# Reading a nanobody interface, one mutation at a time

The target here is a DUF306 domain-containing protein from a Gammaproteobacteria bacterium, and the binder is a nanobody. Each round mutates the best design so far, and a mutation is carried forward only if the new design is predicted to be better. Every structure and every verdict on binding below comes from computer modeling, not from an experiment.

The target sequence: MIRYFCFSLLLFFCLNINASSLSNKSIICSTNKFTVKGGFVFTSDNTLDRYNILLNLDTGKQYIKKSSHCYTLINNEYAITEKSIDKGCGKPNSYIDSNSLEYMMLFDEYMLSANCSLFDGDLIEAINNSLIK

The starting nanobody: QVQLVESGGGLVQAGGSLRLSCAASGATSILAVMTWFRQAPGKEREFVAAVWLRKNKTTYLPSVKGRFTISRDNAKNTVYLQMSSLKPEDTAVYYCGGIPYYGTTESLPVDYWGQGTQVTVSS

Structure prediction before any mutation:
């Protein structure tokens, strides 16, 4: 649930006190009905952990990569930084619509999309169970 | 969004040959690498082959190298797996996978999968 708290326009400051509707929650994301792409754990009002399923093309092995990123709620989207927290976060390159949970990532001339849904449970275990075995 | 559809599976005797096809549709220009995986009953799905769509590069599972050839027809948005000298241990469901362009090629997510095609090799 997102809350905007406007004390007064006559005081010339509107506090956007955004209790992220996803703070302390997890979402699992898929690109089509057969493909779990990964997921997100929203660790605070402005940080999350991203879990991606990756393929090493030299070995043929899949694995889960965790990275921690900053995010901000802007215009009903969770804007997620390209760089991880330990690299200074920087500019966003991916977005999750706060209503539909559609994920979009921008890179070069391309856009990737996925659909996410709230997940109640151990996200890492769920992603591991979806790996191609 | 991208959809992948495999075809060409079936029953074949050991020593025989089979060609699988994977047709890509939708936003296919995002795809950088196409892959084949296979999954035998009770086993983990394993990588078989990959082909880069914008350069001359392929990789193979060592056990199929020399017997299987991955190839592409970019005009048809289709990737093939030519399998020869087939063995009963090649029996599996074969899956086509698609990897979008991310600007790097090291370890990348397979974001799209087909539903698979059954290959059965009888002795």
């Amino acid at each position: 649930m997102i809350r905007y708290f406007c004390f007064s326009l006559l005081l010339f400051f509107c506090l956007n006190i955004n209790a992220s509707s996803l703070s302390n929650k997890s979402i699992i994301c898929s690109t089509n009905k057969f493909t779990v792409k990964g997921g997100f754990v929203f660790t605070s009002d402005n940080t999350l952990d991203r879990y991606n399923i990756l393929l090493n093309l030299d070995t043929g092995k899949q694995y889960i990569k965790k990275s921690s990123h900053c995010y901000t709620l802007i215009n009903n989207e969770y804007a997620i930084t390209e760089k991880s927290i330990d690299k200074g976060c920087g500019k966003p390159n991916s977005y999750i619509d706060s209503n539909s949970l559609e994920y979009m990532m921008l890179f070069d001339e391309y856009m990737l999309s996925a659909n996410c849904s709230l997940f109640d449970g151990d996200l890492i275990e769920a992603i591991n169970n979806s790996l191609i075995k | 969004q991208v959809q992948l559809v495999e075809s060409g599976g079936g029953l074949v005797q050991a020593g025989g040959s089979l060609r699988l096809s994977c047709a890509a549709s939708g936003a296919t220009s995002i795809l950088a690498v196409m892959t084949w995986f296979r999954q035998a009953p009770g086993k983990e799905r394993e990588f078989v082959a990959a082909v880069w769509l914008r350069k001359n590069k392929t990789t193979y599972l060592p056990s199929v190298k020399g017997r299987f050839t991955i190839s592409r027809d970019n005009a048809k948005n289709t990737v093939y797996l030519q399998m020869s000298s087939l063995k009963p241990e090649d029996t599996a469901v074969y899956y086509c996978g698609g990897i979008p362009y991310y600007g790097t090629t090291e370890s990348l997510p397979v974001d799209y999968w087909g539903q698979g095609t059954q290959v059965t090799v009888s002795s």

Residues are numbered sequentially along each chain, so nanobody positions may differ from standard antibody schemes.

## The site

The nanobody sits against target strands. One part of the surface is nonpolar and aromatic, with F107, Y110 and L112 of the target facing the binder's I30, P100, Y101 and Y102. Another is the stretch from I53 to L57, where the binder's L108 pairs backbone to backbone with L55. Between them, target K37 meets two binder side chains, Y102 and D111. The binder's framework joins in too: W113 uses its backbone to hydrogen-bond N32 and T35.

## Round 1: S to L at position 29

S29 is in the binder's first loop, CDR1, where it only grazes target Y110. Introduce leucine here and what you get is a predicted decline in binding. The model doesn't settle on a placement for L29, so its new contacts can't be read. The old contact was too slight to explain the drop. The starting design remains the best so far.

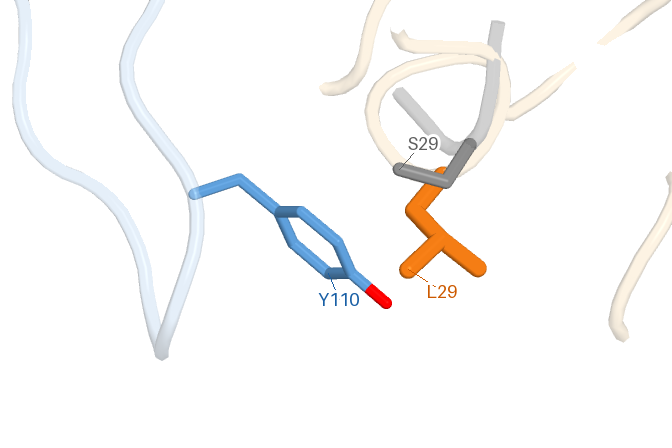
S29L in close-up, with the old side chain in gray, the new one in orange and target residue Y110 in blue. Each close-up shows one of several predicted models, with close polar atoms joined by dashes; the discussion ignores those that don't recur across predictions.

## Round 2: S to T at position 107

S107 belongs to CDR3, the binder's long third loop. It hydrogen-bonds to target Y63 and rests against it. The thing to know about threonine at this position is that it is predicted to weaken the interaction with the target. Threonine keeps the hydroxyl and adds a little bulk, which may be awkward in this spot, but without a reliable pose that is only a guess. Serine stays.

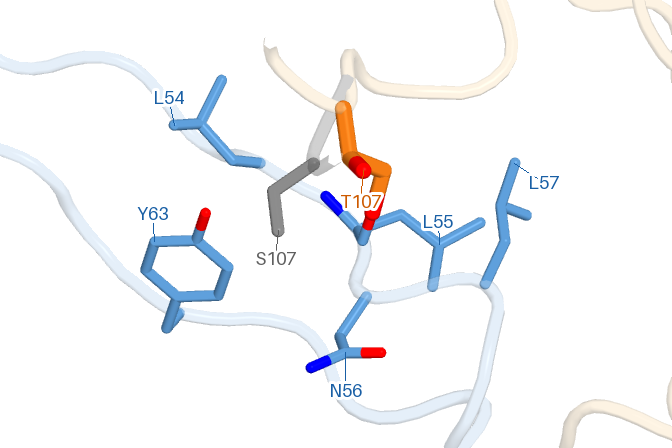
S107T in close-up, with target residues L54, L55, N56, L57 and Y63.

## Round 3: T to S at position 59, Y to R at position 112

T59, in CDR2, lightly touches target L57. Y112, late in CDR3, brushes T31, N32, T35 and L112 of the target. According to the prediction, this pair of mutations makes the binder worse at holding the target. The modeled position of the new side chains is too uncertain to interpret. Arginine brings a positive charge close to nonpolar L112, a plausible problem, but the two changes were never separated. Neither is kept.

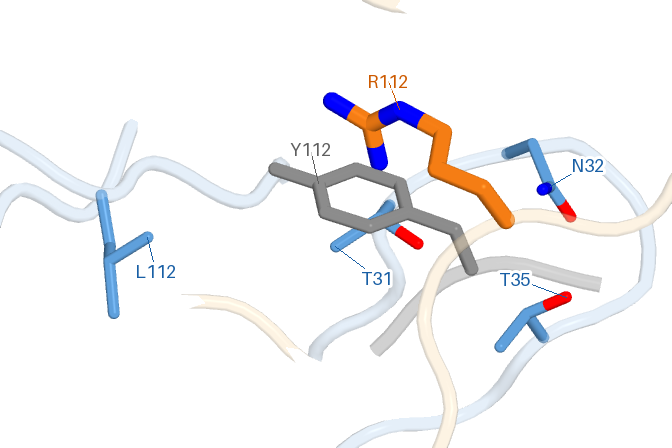
Y112R in close-up, with target residues T31, N32, T35 and L112.

## Round 4: I to F at position 30, G to R at position 103

I30, in CDR1, packs against target F107, Y110 and L112. G103, in CDR3, has no lasting contact with the target. Should the binder carry both mutations, its affinity for the target is expected to fall. Phenylalanine is still nonpolar but larger than isoleucine, so it may fit less well; arginine adds both size and charge. With no trustworthy pose, the blame can't be divided. I30 and G103 remain.

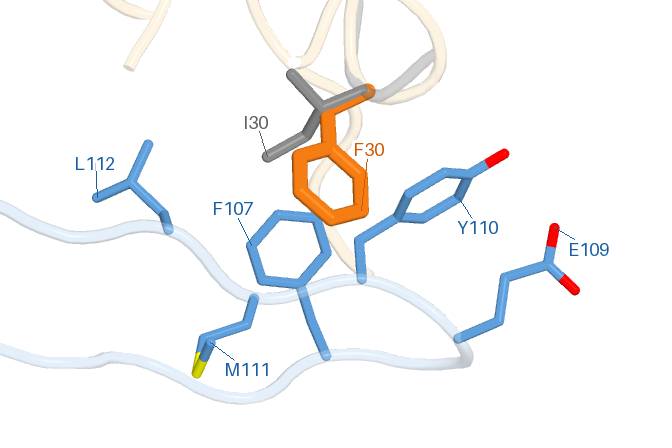
I30F, with the variant laid onto the earlier design's pose, and target residues F107, E109, Y110, M111 and L112.

## Round 5: Y to I at position 102

Y102 does two jobs from CDR3: it hydrogen-bonds to target K37 and packs on M105 and F107. Once isoleucine replaces it, the interaction with the target is predicted to be undermined. The model gives no dependable view of I102, but isoleucine's side chain can't form hydrogen bonds, so losing the link to K37 is a likely part of the cost. The best design so far keeps its tyrosine.

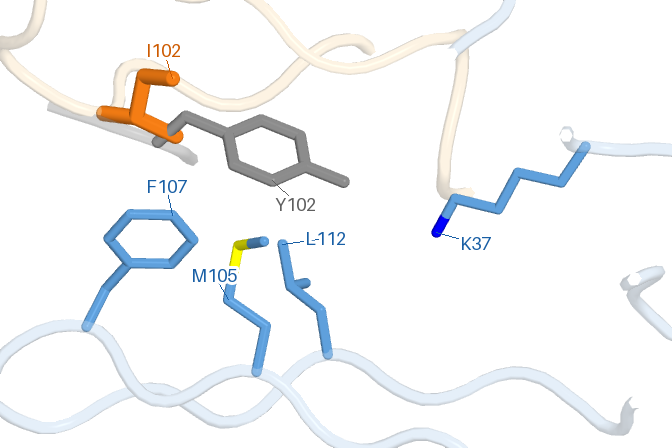
Y102I in close-up, with target residues K37, M105, F107 and L112.

## Round 6: S to T at position 107, D to S at position 111

S107 again starts out bonded to and packed on target Y63. D111, near the end of CDR3, forms a salt bridge with K37, packs on L112, and hydrogen-bonds to T31 through its backbone. Introduce both mutations and what you get is a predicted decline in binding. S111 has no negative charge to offer K37, yet threonine at 107 was already unfavorable alone, so the serine can't be singled out. No clear pose emerges to settle it, and both originals stay.

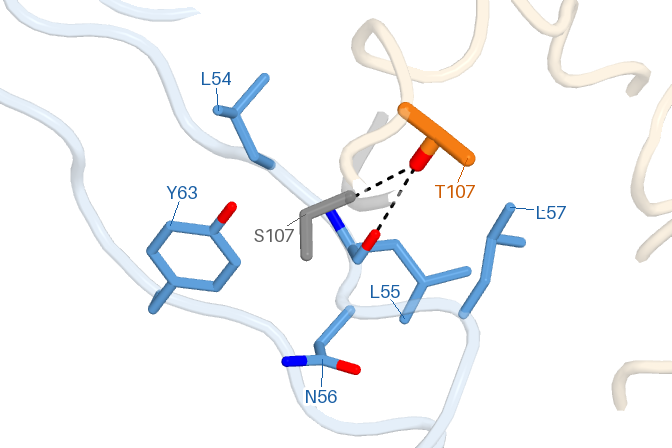
S107T in close-up, from the design that also carries D111S, with target residues L54, L55, N56, L57 and Y63.

## Round 7: Y to P at position 102, D to S at position 111

This pair removes both side chains that reach target K37: the hydrogen bond from Y102 and the salt bridge from D111. The thing to know about the combination is that it is predicted to leave the interaction with the target about as it was. Neither P102 nor S111 keeps a steady contact. Elsewhere, T59 packs on L57, T105 pairs with L57 through the backbone, and E106 hydrogen-bonds to Y63, while S107 lets go of Y63 and L108 of L55. The gains may roughly offset the losses. With no predicted advantage, the pair is not carried forward.

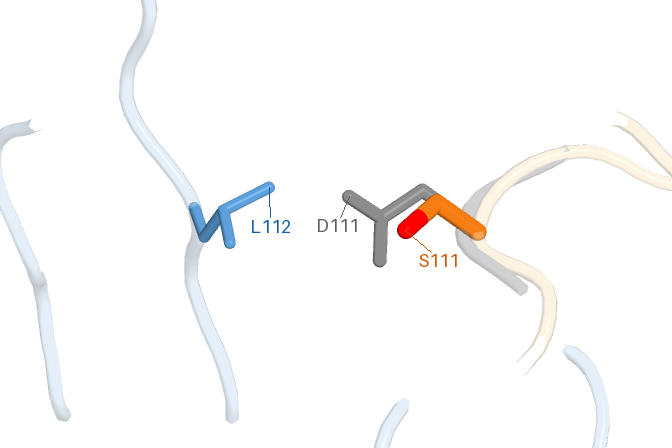
D111S in close-up, with the old binder laid onto the new pose, and target residue L112.

## Round 8: S to F at position 107

Here the small, polar S107, with its hydrogen bond to target Y63, gives way to a large aromatic ring. According to the prediction, phenylalanine makes the binder no better or worse at holding the target. The pose shifts: F107 packs on L57 and pairs with L55 through its backbone, T59 also reaches L57, and E106 packs on L54 and K65. In exchange, Y102 loses target F107, L108 its pairing with L55, and P109 its contact with L54. A nonpolar ring suits L57, but the rearrangement seems to cancel the benefit. Serine stays in the best design so far.

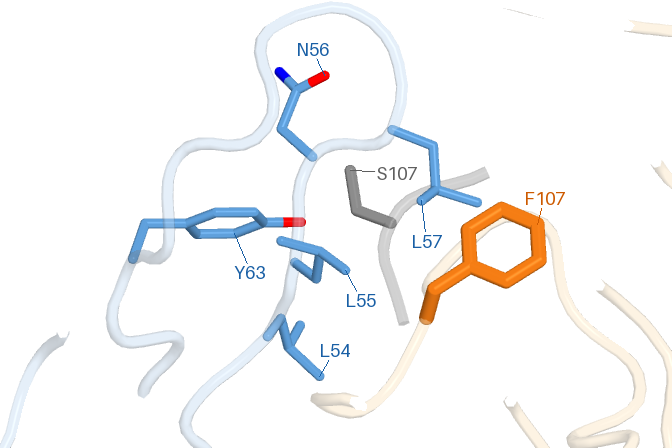
S107F in close-up, with target residues L54, L55, N56, L57 and Y63.

## Round 9: D to H at position 111, Y to H at position 112

D111 has its salt bridge with target K37, and its neighbor Y112 lightly touches T31, N32, T35 and L112. Should the binder carry histidine at both positions, its affinity for the target is expected to fall. Histidine lacks aspartate's negative charge, so the salt bridge can't survive, which may contribute. The modeled contacts are too unsure to say more, or to separate the two changes. Neither histidine is kept.

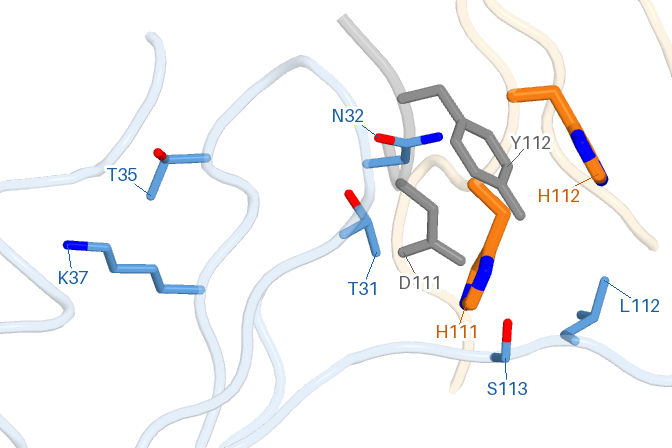
D111H and Y112H in close-up, with target residues T31, N32, T35, K37, L112 and S113.

## Round 10: Y to Q at position 102, S to Q at position 107

Y102 brings its bond to target K37 and its packing on M105 and F107; S107 brings its contacts with Y63. Once both become glutamine, the interaction with the target is predicted to be undermined. Glutamine can still hydrogen-bond, but it has no aromatic ring to set against F107, a possible cost at 102. The pose is unresolved and the mutations came together, so the best design so far is unchanged.

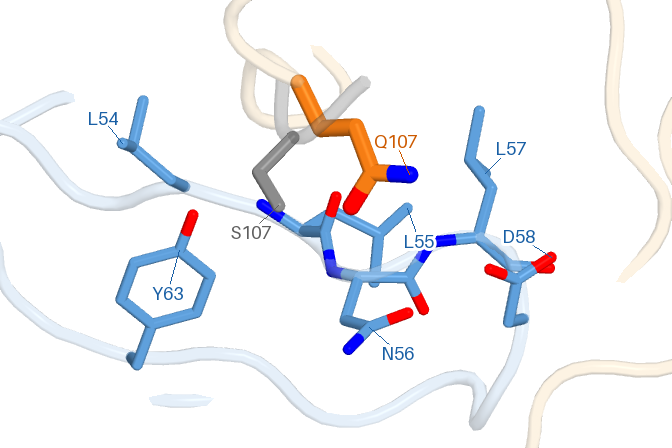
S107Q in close-up, from the design that also carries Y102Q, with target residues L54, L55, N56, L57, D58 and Y63.

## Round 11: T to N at position 35, T to A at position 105

T35, in CDR1, makes slight contact with target L55 and L57, while T105, in CDR3, has no steady contact at all. Introduce asparagine and alanine here and what you get is a predicted decline in binding. So little was touching beforehand that the contacts don't account for it, and the new side chains can't be placed with confidence. Both threonines stay.

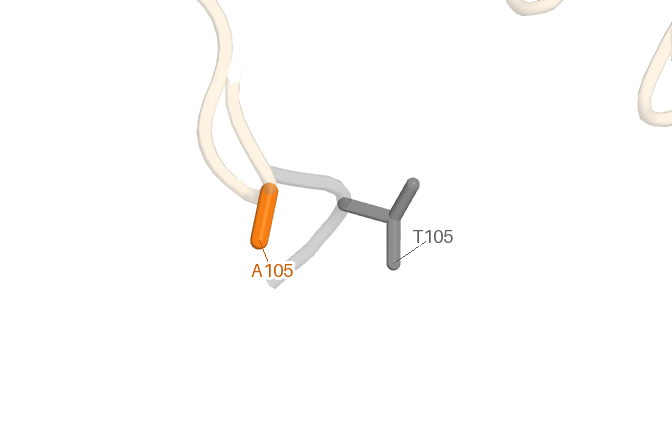
T105A, with the variant laid onto the earlier design's pose; no target residue is close enough to be drawn.

## Round 12: P to D at position 100

P100, in CDR3, packs on target L112. The thing to know about aspartate here is that it is predicted to weaken the interaction with the target severely. No reliable contacts can be read for D100, but a negative charge is a poor match for a nonpolar leucine, which probably contributes. Proline stays.

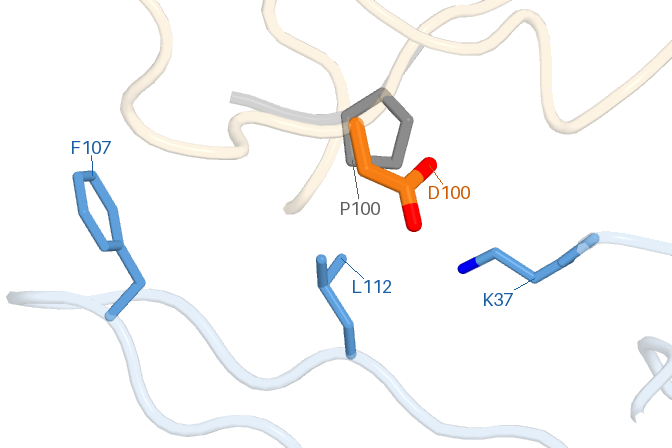
P100D in close-up, with target residues K37, F107 and L112.

## Round 13: G to P at position 103

G103 has no side chain to offer and no steady contact with the target. According to the prediction, proline makes the binder better at holding the target. P103 now packs on target F107, though Y102 gives up its own packing there. Proline's nonpolar ring plausibly suits that aromatic surface. P103 is carried forward in the new best design.

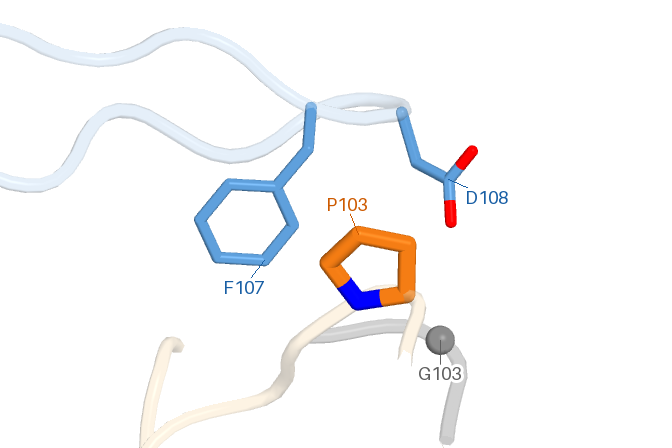
G103P in close-up, with target residues F107 and D108.

## Round 14: Y to K at position 101, S to Y at position 107

Y101 packs on target F107 and Y110, and S107 still bonds to Y63, now also touching L54. Should the binder carry both mutations, its affinity for the target is expected to rise. K101 keeps both of the old contacts and adds a hydrogen bond to Y110. Y107 packs on L57 and pairs with L55 through its backbone. The pose shifts, bringing V33 and T59 to L57 and E106 to L54, while I30 loses L112, Y102 loses K37 and L108 loses L55. The new contacts plausibly outweigh the losses, but the credit can't be split. Both mutations join P103 in the best design so far.

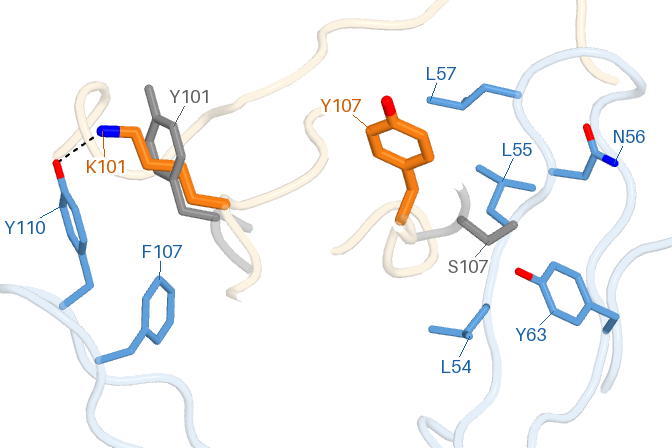
Y101K and S107Y in close-up, with target residues L54, L55, N56, L57, Y63, F107 and Y110.

## Round 15: S to N at position 29, P to Q at position 109

S29 still only grazes target Y110, and P109 packs on I53. Once both mutations are made, the interaction with the target is predicted to be strengthened. N29 now packs on Y110, and Q109 on N52 and L54. I30 returns to F107 and L112, and Y102 recovers its bond to K37, while V33, T59 and I99 lose contact with L57. Glutamine's polar end may suit N52, but neither mutation was tested alone. Both are kept.

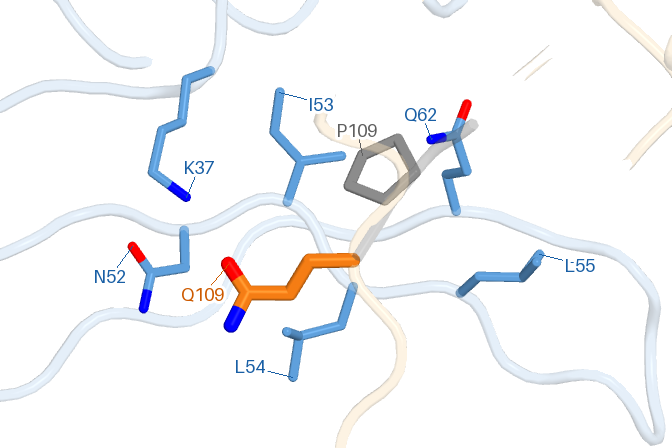
P109Q in close-up, with target residues N52, I53, L54, L55, Q62 and K37.

## The final design

The overall best carries N29, K101, P103, Y107 and Q109, and is predicted to bind far better than the starting nanobody: QVQLVESGGGLVQAGGSLRLSCAASGATNILAVMTWFRQAPGKEREFVAAVWLRKNKTTYLPSVKGRFTISRDNAKNTVYLQMSSLKPEDTAVYYCGGIPKYPTTEYLQVDYWGQGTQVTVSS

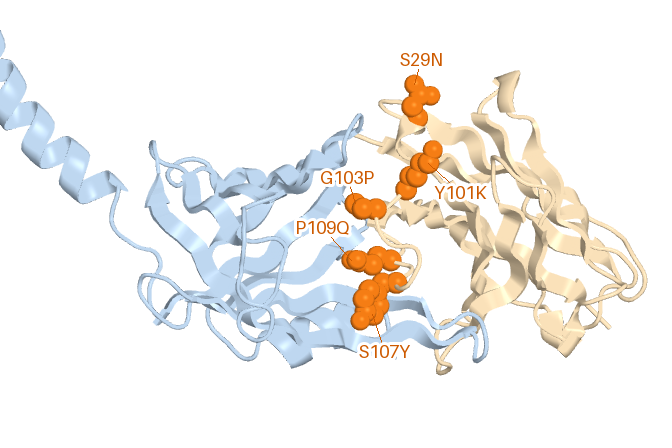
The whole final complex, with the target in pale blue, the binder in pale orange and the side chains that differ from the start as orange spheres.

## What this target wants from a binder

The predictions favor nonpolar side chains against target F107, Y110 and L112. I30, P100 and P103 fill that role in the final design, and an acidic residue at 100 is the clearest thing to avoid. The patch isn't closed to polar groups: K101 and N29 both sit against Y110, though each arrived with a partner mutation. Leucine at 29, tried alone, is unfavorable.

Near K37, tyrosine at 102 and aspartate at 111 look like the safer choices, offering a hydrogen bond and a salt bridge. They aren't proven essential, since replacing both together cost nothing overall in the modeling.

Along the I53 to L57 strand, backbone pairing recurs. At 107, threonine is unfavorable and phenylalanine neutral, while tyrosine appears in an improved pair; in the final design it packs on L54 and hydrogen-bonds to K65. Glutamine at 109 also looks promising, with the same caution about its partner.

Finally, W113, F37, F47 and Q115 hold framework contacts that no round tested, so leaving them alone is the cautious choice.